Side-chain replacements in a nanobody against a Spiribacter HPt domain

Target, an HPt domain-containing protein from Spiribacter (possibly just one domain of it): MNADDFDKEAGLACVEGDEALYEAVLTVFHQQITEEFAELPAALRDGRDAPVARQVHTLKGSAGSVGAKRLEAAASAIDRRLKADQWPLEEALIDELDAALRSAAESLRPMI

Starting nanobody (VHH): EVQLVESGGGLVQAGGSLRLSCVASGITLSDNLLAWYRQPPGNERDWVATILGSGTVVADSVKGRFTVSRDNAKNTLYLQMNSLEPEDTATYYCWDKDAKIWGQGTLVTVSS

Predicted structure:
């Protein structure tokens, strides 16, 4: 697991050190970022709607819960914009989200 | 005052079903990480099931038998338990990443 993408200590702290729970949440998280959220950057470029905003909010929380610090930061930046009704989004924010998603998925692949 | 209150436990015969509820008050249930734990008599508390964002996962020992869900309008976490076995006998606790307390739990007794 790449330390630039994941802070394992922070992720374990979120689950009070429960290794079995942490492994389970990492498995669910990998599935989410390779399936449910894989097209989220493209959807954000197409426009804002309630389902897309909900996905960003969910991704932010899930990333925080597993210690995916880069991805959490990328999702948080977009979440703040959407909650403040600030759009269109800067392309750089969407590009970073896309890169963080890909990097996190690659970091988790050996562990899944 | 923050409270997590589990309910729905009881005595049930093997093969039966129960639905447990956990109602939160004084705090909104976490948007991203919720779990059920159980503590068999004389043993340590074990992880059972979790919700991460929009995804769910259960422990191998209950796979195919237990389902976890939530109702945001009622601030409630649920555990649907089917095909109960005597080994499922335990006090069941809900857990919220943002809560700082455990509730009293709800006792499930499965008779053979």
């Amino acid at each position: 697991m790449n330390a630039d993408d994941f802070d394992k200590e922070a992720g374990l702290a979120c689950v009070e050190g429960d290794e079995a729970l942490y492994e389970a949440v990492l498995t669910v998280f990998h599935q989410q970022i390779t399936e449910e959220f894989a097209e989220l950057p493209a959807a954000l470029r197409d426009g804002r709607d309630a389902p897309v905003a909900r996905q960003v909010h969910t991704l932010k929380g899930s990333a925080g819960s597993v210690g995916a610090k880069r991805l959490e930061a990328a999702a948080s930046a977009i979440d703040r914009r959407l909650k403040a009704d600030q759009w269109p989004l800067e392309e750089a924010l969407i590009d970073e989200l896309d890169a963080a998603l890909r990097s996190a998925a690659e970091s988790l692949r050996p562990m899944i | 005052e923050v409270q997590l209150v589990e309910s729905g436990g009881g005595l049930v015969q093997a093969g039966g079903s129960l639905r447990l509820s956990c109602v939160a008050s004084g705090i909104t249930l976490s948007d991203n990480l919720l779990a059920w734990y159980r503590q068999p008599p004389g043993n340590e508390r074990d992880w059972v099931a979790t919700i991460l964002g929009s995804g769910t996962v259960v422990a191998d020992s209950v796979k195919g038998r237990f389902t976890v869900s939530r109702d945001n309008a009622k601030n409630t976490l649920y555990l649907q338990m089917n095909s109960l076995e005597p080994e499922d006998t335990a006090t069941y606790y809900c857990w919220d990443k943002d809560a700082k307390i455990w509730g009293q739990g709800t006792l499930v007794t499965v008779s053979s």

The site was mostly helical, with a nonpolar patch of target Val15, Leu21, Ala24, Val25, Val28 and Phe29. Around it lay the target's Gln32, Glu36, Ser62 and Ser65, and the loop residues Glu16 and Asp18. Nothing here was measured: all structures and binding effects are computed predictions. Numbering runs sequentially along each chain rather than following an antibody scheme.

Round 1 made three replacements in the nanobody: T50P and V57S in CDR2, and K97Q in CDR3. Thr50 had packed against target Leu21, Val57 against Ala24 and Val28, and Lys97 against Cys14. Once they were introduced, the predicted interaction strengthened, and the variant became the current lead. Pro50 also reached target Val25, and Gln97 added a hydrogen bond to Ser65, while Ser57 only grazed Val28. The additions may have outweighed the lost packing, but no single replacement could be credited.

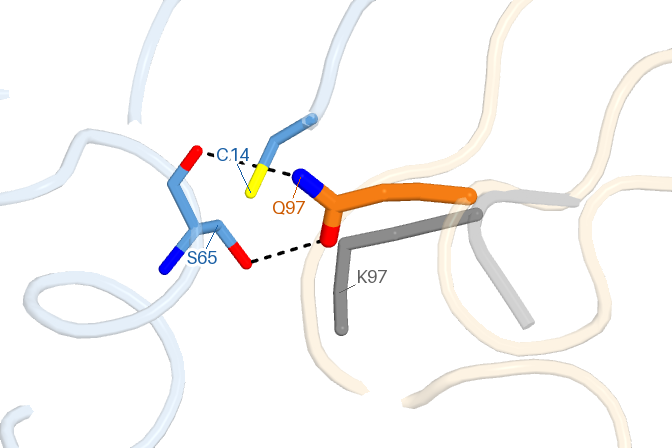
K97Q beside target Cys14 and Ser65, with the old side chain gray, the new one orange and target residues blue. The close-ups each come from a single predicted structure, whose polar contacts are dashed; a bond that most other predictions lack is treated as absent in the text.

Round 2 combined N32H in CDR1 with T56F in CDR2. Asn32 had rested on target Gly61, and Thr56 had brushed Val28. The pair left the binder about as potent in the prediction, so the lead stayed. His32 kept the same contact, and Phe56 only skimmed target Val28 and Gln31, suggesting that neither ring found much to grip.

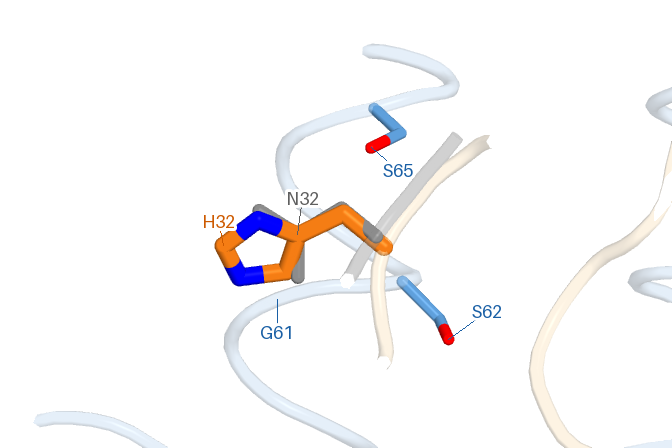
N32H near target Gly61, Ser62 and Ser65.

Round 3 tried L52D and G53N in CDR2. Leu52 had packed against target Val25, Val28, Phe29 and Ser62, with a backbone hydrogen bond to Gln32, while Gly53 lay lightly against Gln32, Thr58 and Ser62. Relative to the current lead, predicted affinity fell sharply. The variant could not be placed reliably on the target. Burying a charged aspartate among nonpolar side chains was the likely problem, although this round alone could not separate the two replacements.

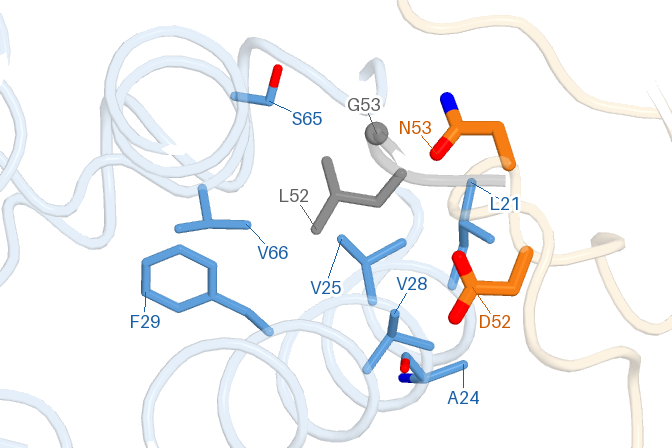
L52D and G53N laid onto the earlier design's pose, near target Val25, Val28 and Phe29.

Round 4 made L33P in CDR1, where leucine had contacted target Val25. This variant lost much of its predicted affinity. The binder shifted, Pro33 met target Ser65 instead, and the backbone bond from binder Leu52 to target Gln32 disappeared. Proline restricts the backbone and has little reach, either of which could have unsettled the fit.

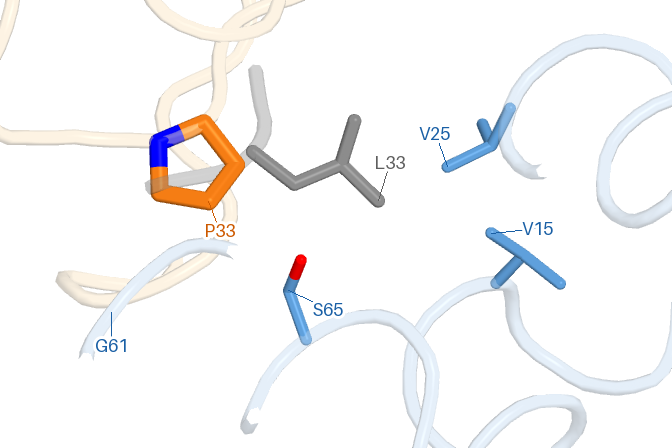
L33P among target Val15, Val25, Gly61 and Ser65.

Round 5 took G53N alone, at the glycine that skirted target Gln32, Thr58 and Ser62. The computed effect on binding was roughly neutral, and the replacement was not kept. Asn53 settled against target Thr58, so there was apparently room for it. That pointed to L52D as the main cause of the loss in round 3.

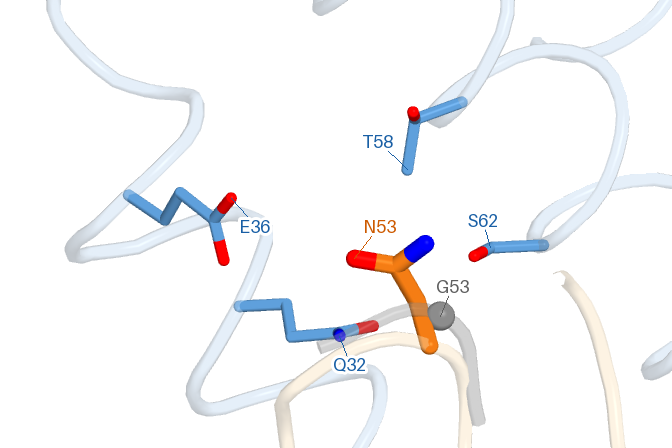
G53N near target Gln32, Glu36, Thr58 and Ser62.

Round 6 changed the leucine on target Val25 again, with L33I. It improved predicted binding and gave a new lead. Ile33 touched target Val15 and Ser65 as well as Val25, and binder Trp95 gained a hydrogen bond to target Glu16. Isoleucine is the same size as leucine but branches closer to the backbone, so the benefit probably came from shape.

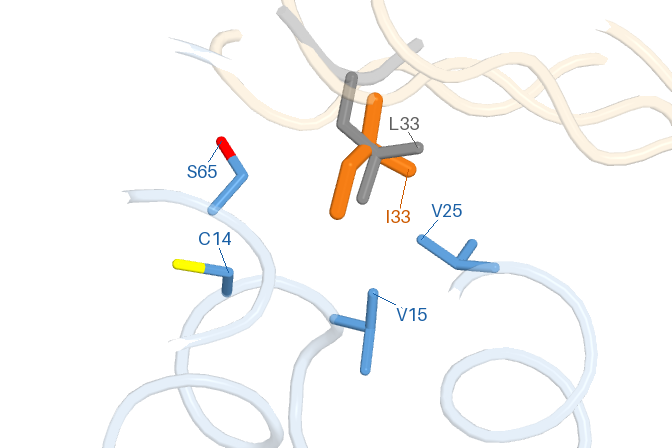
L33I with target Cys14, Val15, Val25 and Ser65.

Round 7 made W95Y in CDR3. Trp95 had covered target Val15, Glu16 and Leu21 and hydrogen-bonded to Glu16. With tyrosine there, the modelled interaction became far weaker. Tyr95 hardly reached target Cys14 and Glu16, and binder Gln97 lost its bond to target Ser65. The smaller ring apparently could not match indole's combination of a broad face and a well-placed donor.

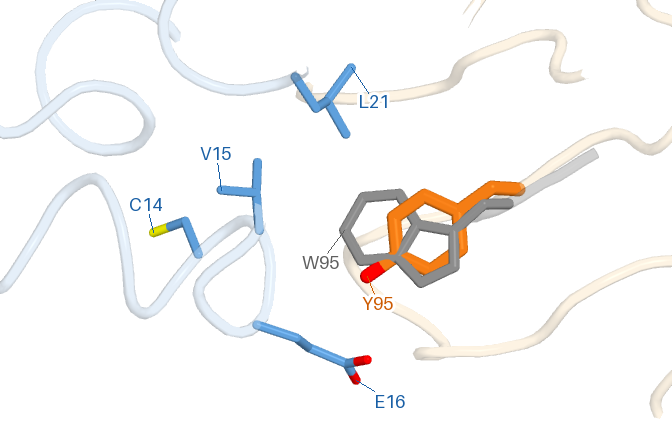
W95Y beside target Cys14, Val15, Glu16 and Leu21.

Round 8 paired I33T with S54K in CDR2. Ile33 had spanned target Val15, Val25 and Ser65, and Ser54 had hydrogen-bonded to Glu36. Together they rendered the binder much less potent in the prediction, and no trustworthy complex emerged. Threonine may have been too small and polar for the valines, or lysine too long for the serine's place, despite the acidic partner.

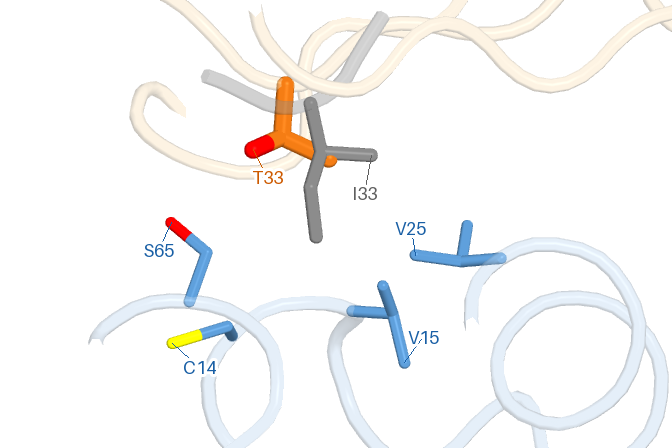
I33T laid onto the earlier design's pose, near target Val15, Val25 and Ser65.

Round 9 brought in G53S and Q97L. Gly53 had been in slight contact with target Thr58 and Ser62, while Gln97 touched Cys14 and bonded to Ser65. Expected affinity dropped far below the current lead's. Ser53 hydrogen-bonded to target Gln32 and Glu36, but Leu97 kept only Cys14. The binder moved, pulling its Ile33 off both target valines and bringing its Asp46 near the like-charged target Asp18. The new bonds seemingly could not make up for that disruption.

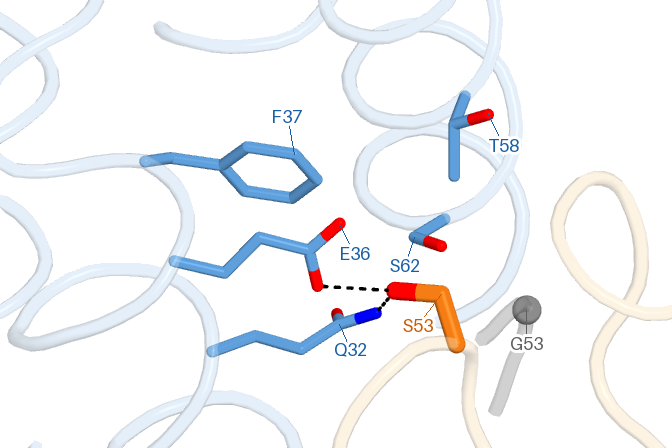
G53S near target Gln32, Glu36, Thr58 and Ser62.

Round 10 combined N32Y, L52Y and W95L. Asn32 had sat on target Gly61, Leu52 against Val25, Val28 and Phe29, and Trp95 across Val15, Glu16 and Leu21. The triple variant lost predicted affinity heavily and had no dependable binding orientation. Tyrosine may have crowded position 52 while leucine underfilled position 95, but their shares of the loss were unknown.

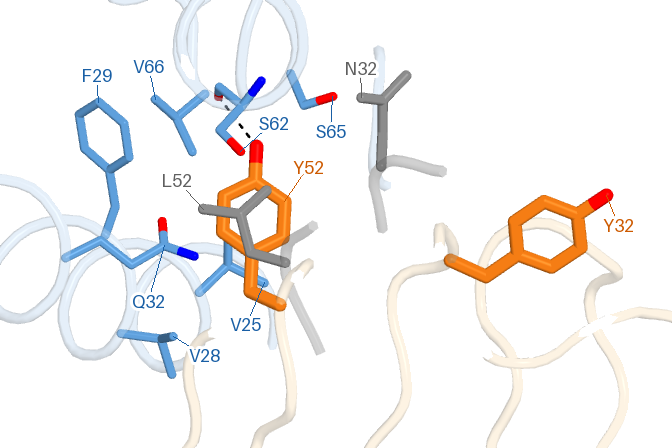
L52Y and N32Y with target Val25, Val28, Phe29, Ser62 and Ser65.

Round 11 tried N32A and Q97Y, replacing the residues that met target Gly61 and target Cys14 and Ser65, respectively. The computed effect was strongly unfavorable. Ala32 scarcely reached target Ser65, and Tyr97 lay on Val15 and Leu21. Binder Lys100 gained a salt bridge to target Glu16, but framework Tyr37 lost both its bond to target Asp18 and its packing on Leu21. The new ring may have displaced contacts that were already useful.

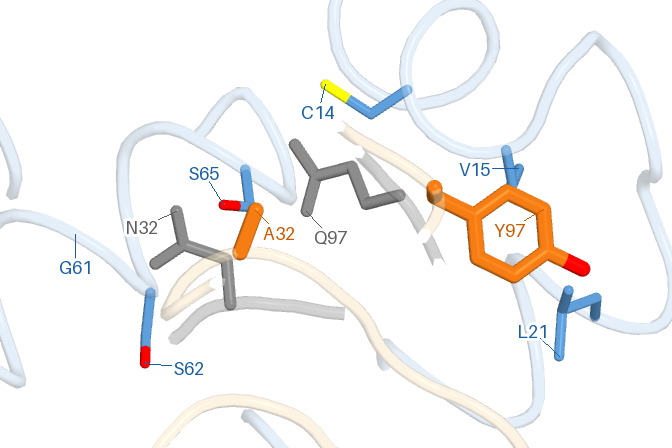
Q97Y and N32A with target Cys14, Val15, Leu21, Gly61 and Ser65.

Round 12 made I33L and P50T, both returns to starting residues, along with S54G. Ile33 had touched target Val15, Val25 and Ser65, Pro50 had by then settled on Ala24, and Ser54 had bonded to Glu36. The set weakened predicted binding. Leu33 held only target Val25, Thr50 returned to Leu21, and Gly54 had no hydroxyl to offer Glu36. Undoing round 6 plausibly explained part of the loss.

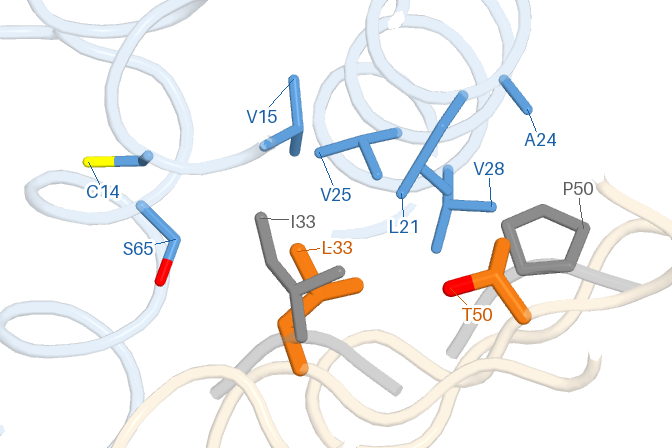
I33L and P50T with target Val15, Leu21, Ala24, Val25 and Ser65.

Round 13 made S57L, at the serine that just brushed target Val28. Once leucine was introduced, the predicted interaction persisted essentially unaltered, and the lead stayed. Leu57 packed against target Thr27 and Val28, but that extra contact was apparently not enough by itself.

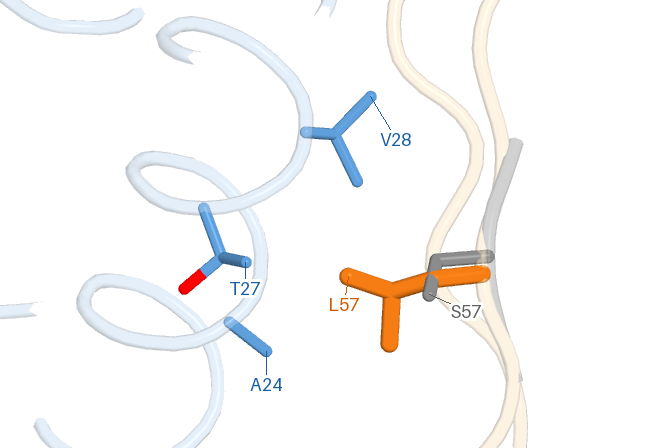
S57L beside target Ala24, Thr27 and Val28.

Round 14 joined P50V to S57L, with the proline starting on target Ala24 and the serine at the edge of Val28. The pair rendered the binder more potent in the prediction and became the current lead. Val50 packed on target Leu21, while Leu57 covered Ala24 as well as Thr27 and Val28. Since S57L alone had been neutral, P50V seemed to make the difference, possibly by freeing target Ala24 for the leucine. It was never tested alone.

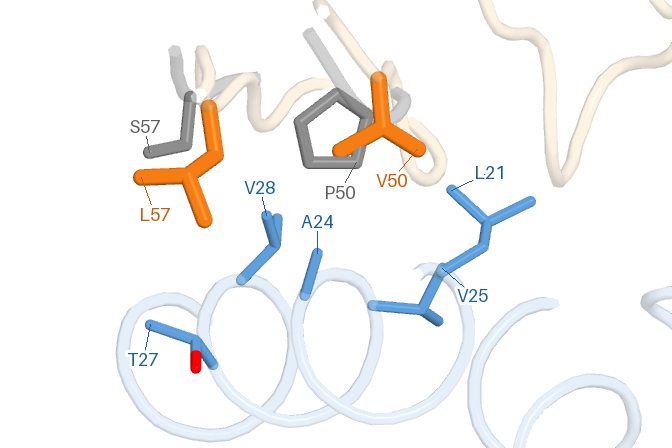
P50V and S57L along target Leu21, Ala24, Val25, Thr27 and Val28.

Round 15 applied L57V to the leucine spanning target Ala24, Thr27 and Val28. Relative to the current lead, computed affinity was lowered. Val57 retained target Ala24 and Val28 but fell short of Thr27, suggesting that leucine's reach mattered when binder position 50 was valine.

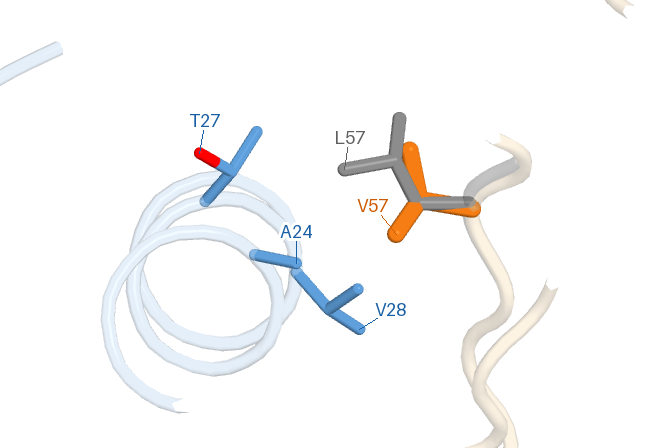
L57V beside target Ala24, Thr27 and Val28.

Round 16 combined N32R and V50T, whose old residues had touched target Gly61 and Leu21, respectively. The variant lost predicted affinity. Both new residues kept those partners, although framework Trp47 let go of target Ala20, so the contacts explained little. Threonine's hydroxyl may have suited the nonpolar surface less well than valine's methyl, but arginine could also have been responsible.

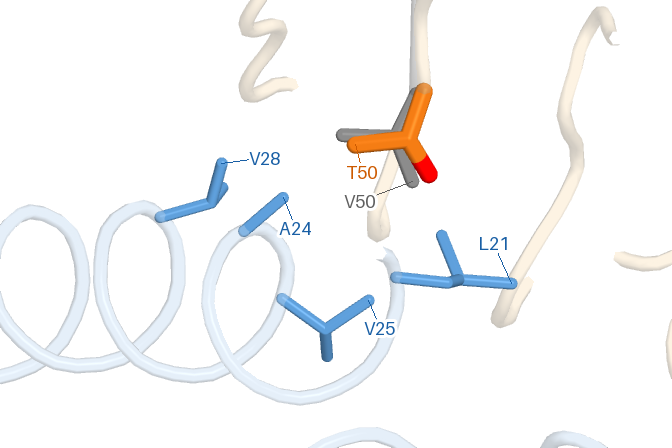
V50T near target Leu21, Ala24, Val25 and Val28.

Round 17 tried I33Y and L52I. Ile33 now lay on target Val25 and Ser65, and Leu52 on Val25, Val28, Phe29, Gln32 and Ser62. The predicted effect was very unfavorable. Tyr33 reached only target Val15, and Ile52 packed only on Val25 and Val28, though the backbone bond to Gln32 survived. Binder Tyr37 lost target Asp18 and Leu21, and binder Asp46 again approached Asp18. Staying hydrophobic was apparently no substitute for the right shape.

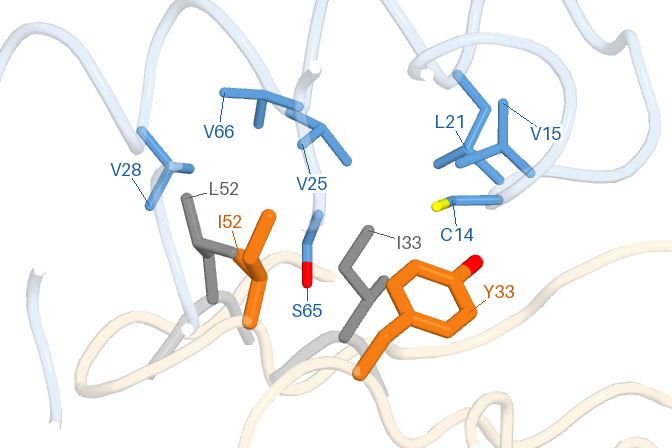
L52I and I33Y among target Val15, Leu21, Val25, Val28 and Ser65.

The best design overall came from round 14 and differed from the start by L33I, T50V, V57L and K97Q. Its predicted binding was far better than the starting nanobody's, and its interface was modelled with confidence.

Final nanobody: EVQLVESGGGLVQAGGSLRLSCVASGITLSDNILAWYRQPPGNERDWVAVILGSGTLVADSVKGRFTVSRDNAKNTLYLQMNSLEPEDTATYYCWDQDAKIWGQGTLVTVSS

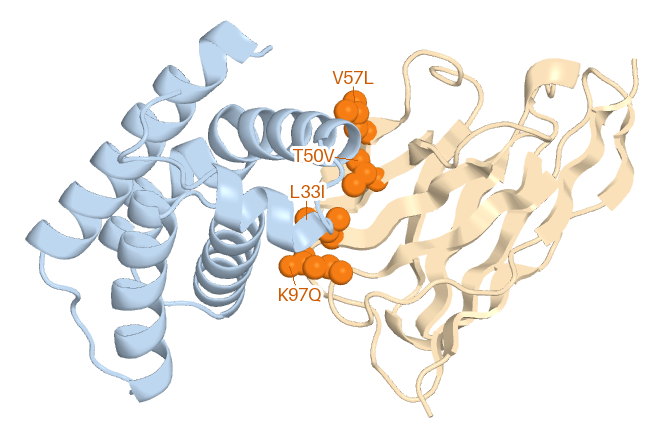
The whole final complex, with the target pale blue, the binder pale orange and the side chains that differ from the start as orange spheres.

For this target, the predictions favored closely fitted hydrophobic side chains, led by binder Leu52 against target Val25, Val28 and Phe29, and binder Trp95 across target Val15, Glu16 and Leu21. They also favored isoleucine at binder position 33 on target Val25, and valine at 50 paired with leucine at 57 along the helix from target Leu21 to Val28. Framework Trp47 and Tyr37 completed the cover of target Leu21. At the rim, the best model kept hydrogen bonds from binder Tyr37, Ser54, Trp95 and Gln97 to target Asp18, Glu36, Glu16 and Ser65, respectively, although their separate worth was not established.

The predictions argued against a charge at binder position 52, proline at 33 and a smaller side chain at 95. Variants with tyrosine at 33, 52 or 97 also fared badly, though always alongside other replacements. His32 with Phe56, and Asn53 alone, were tolerated without benefit. New contacts tended to pay off in the models only when the existing fit on the nonpolar patch was preserved.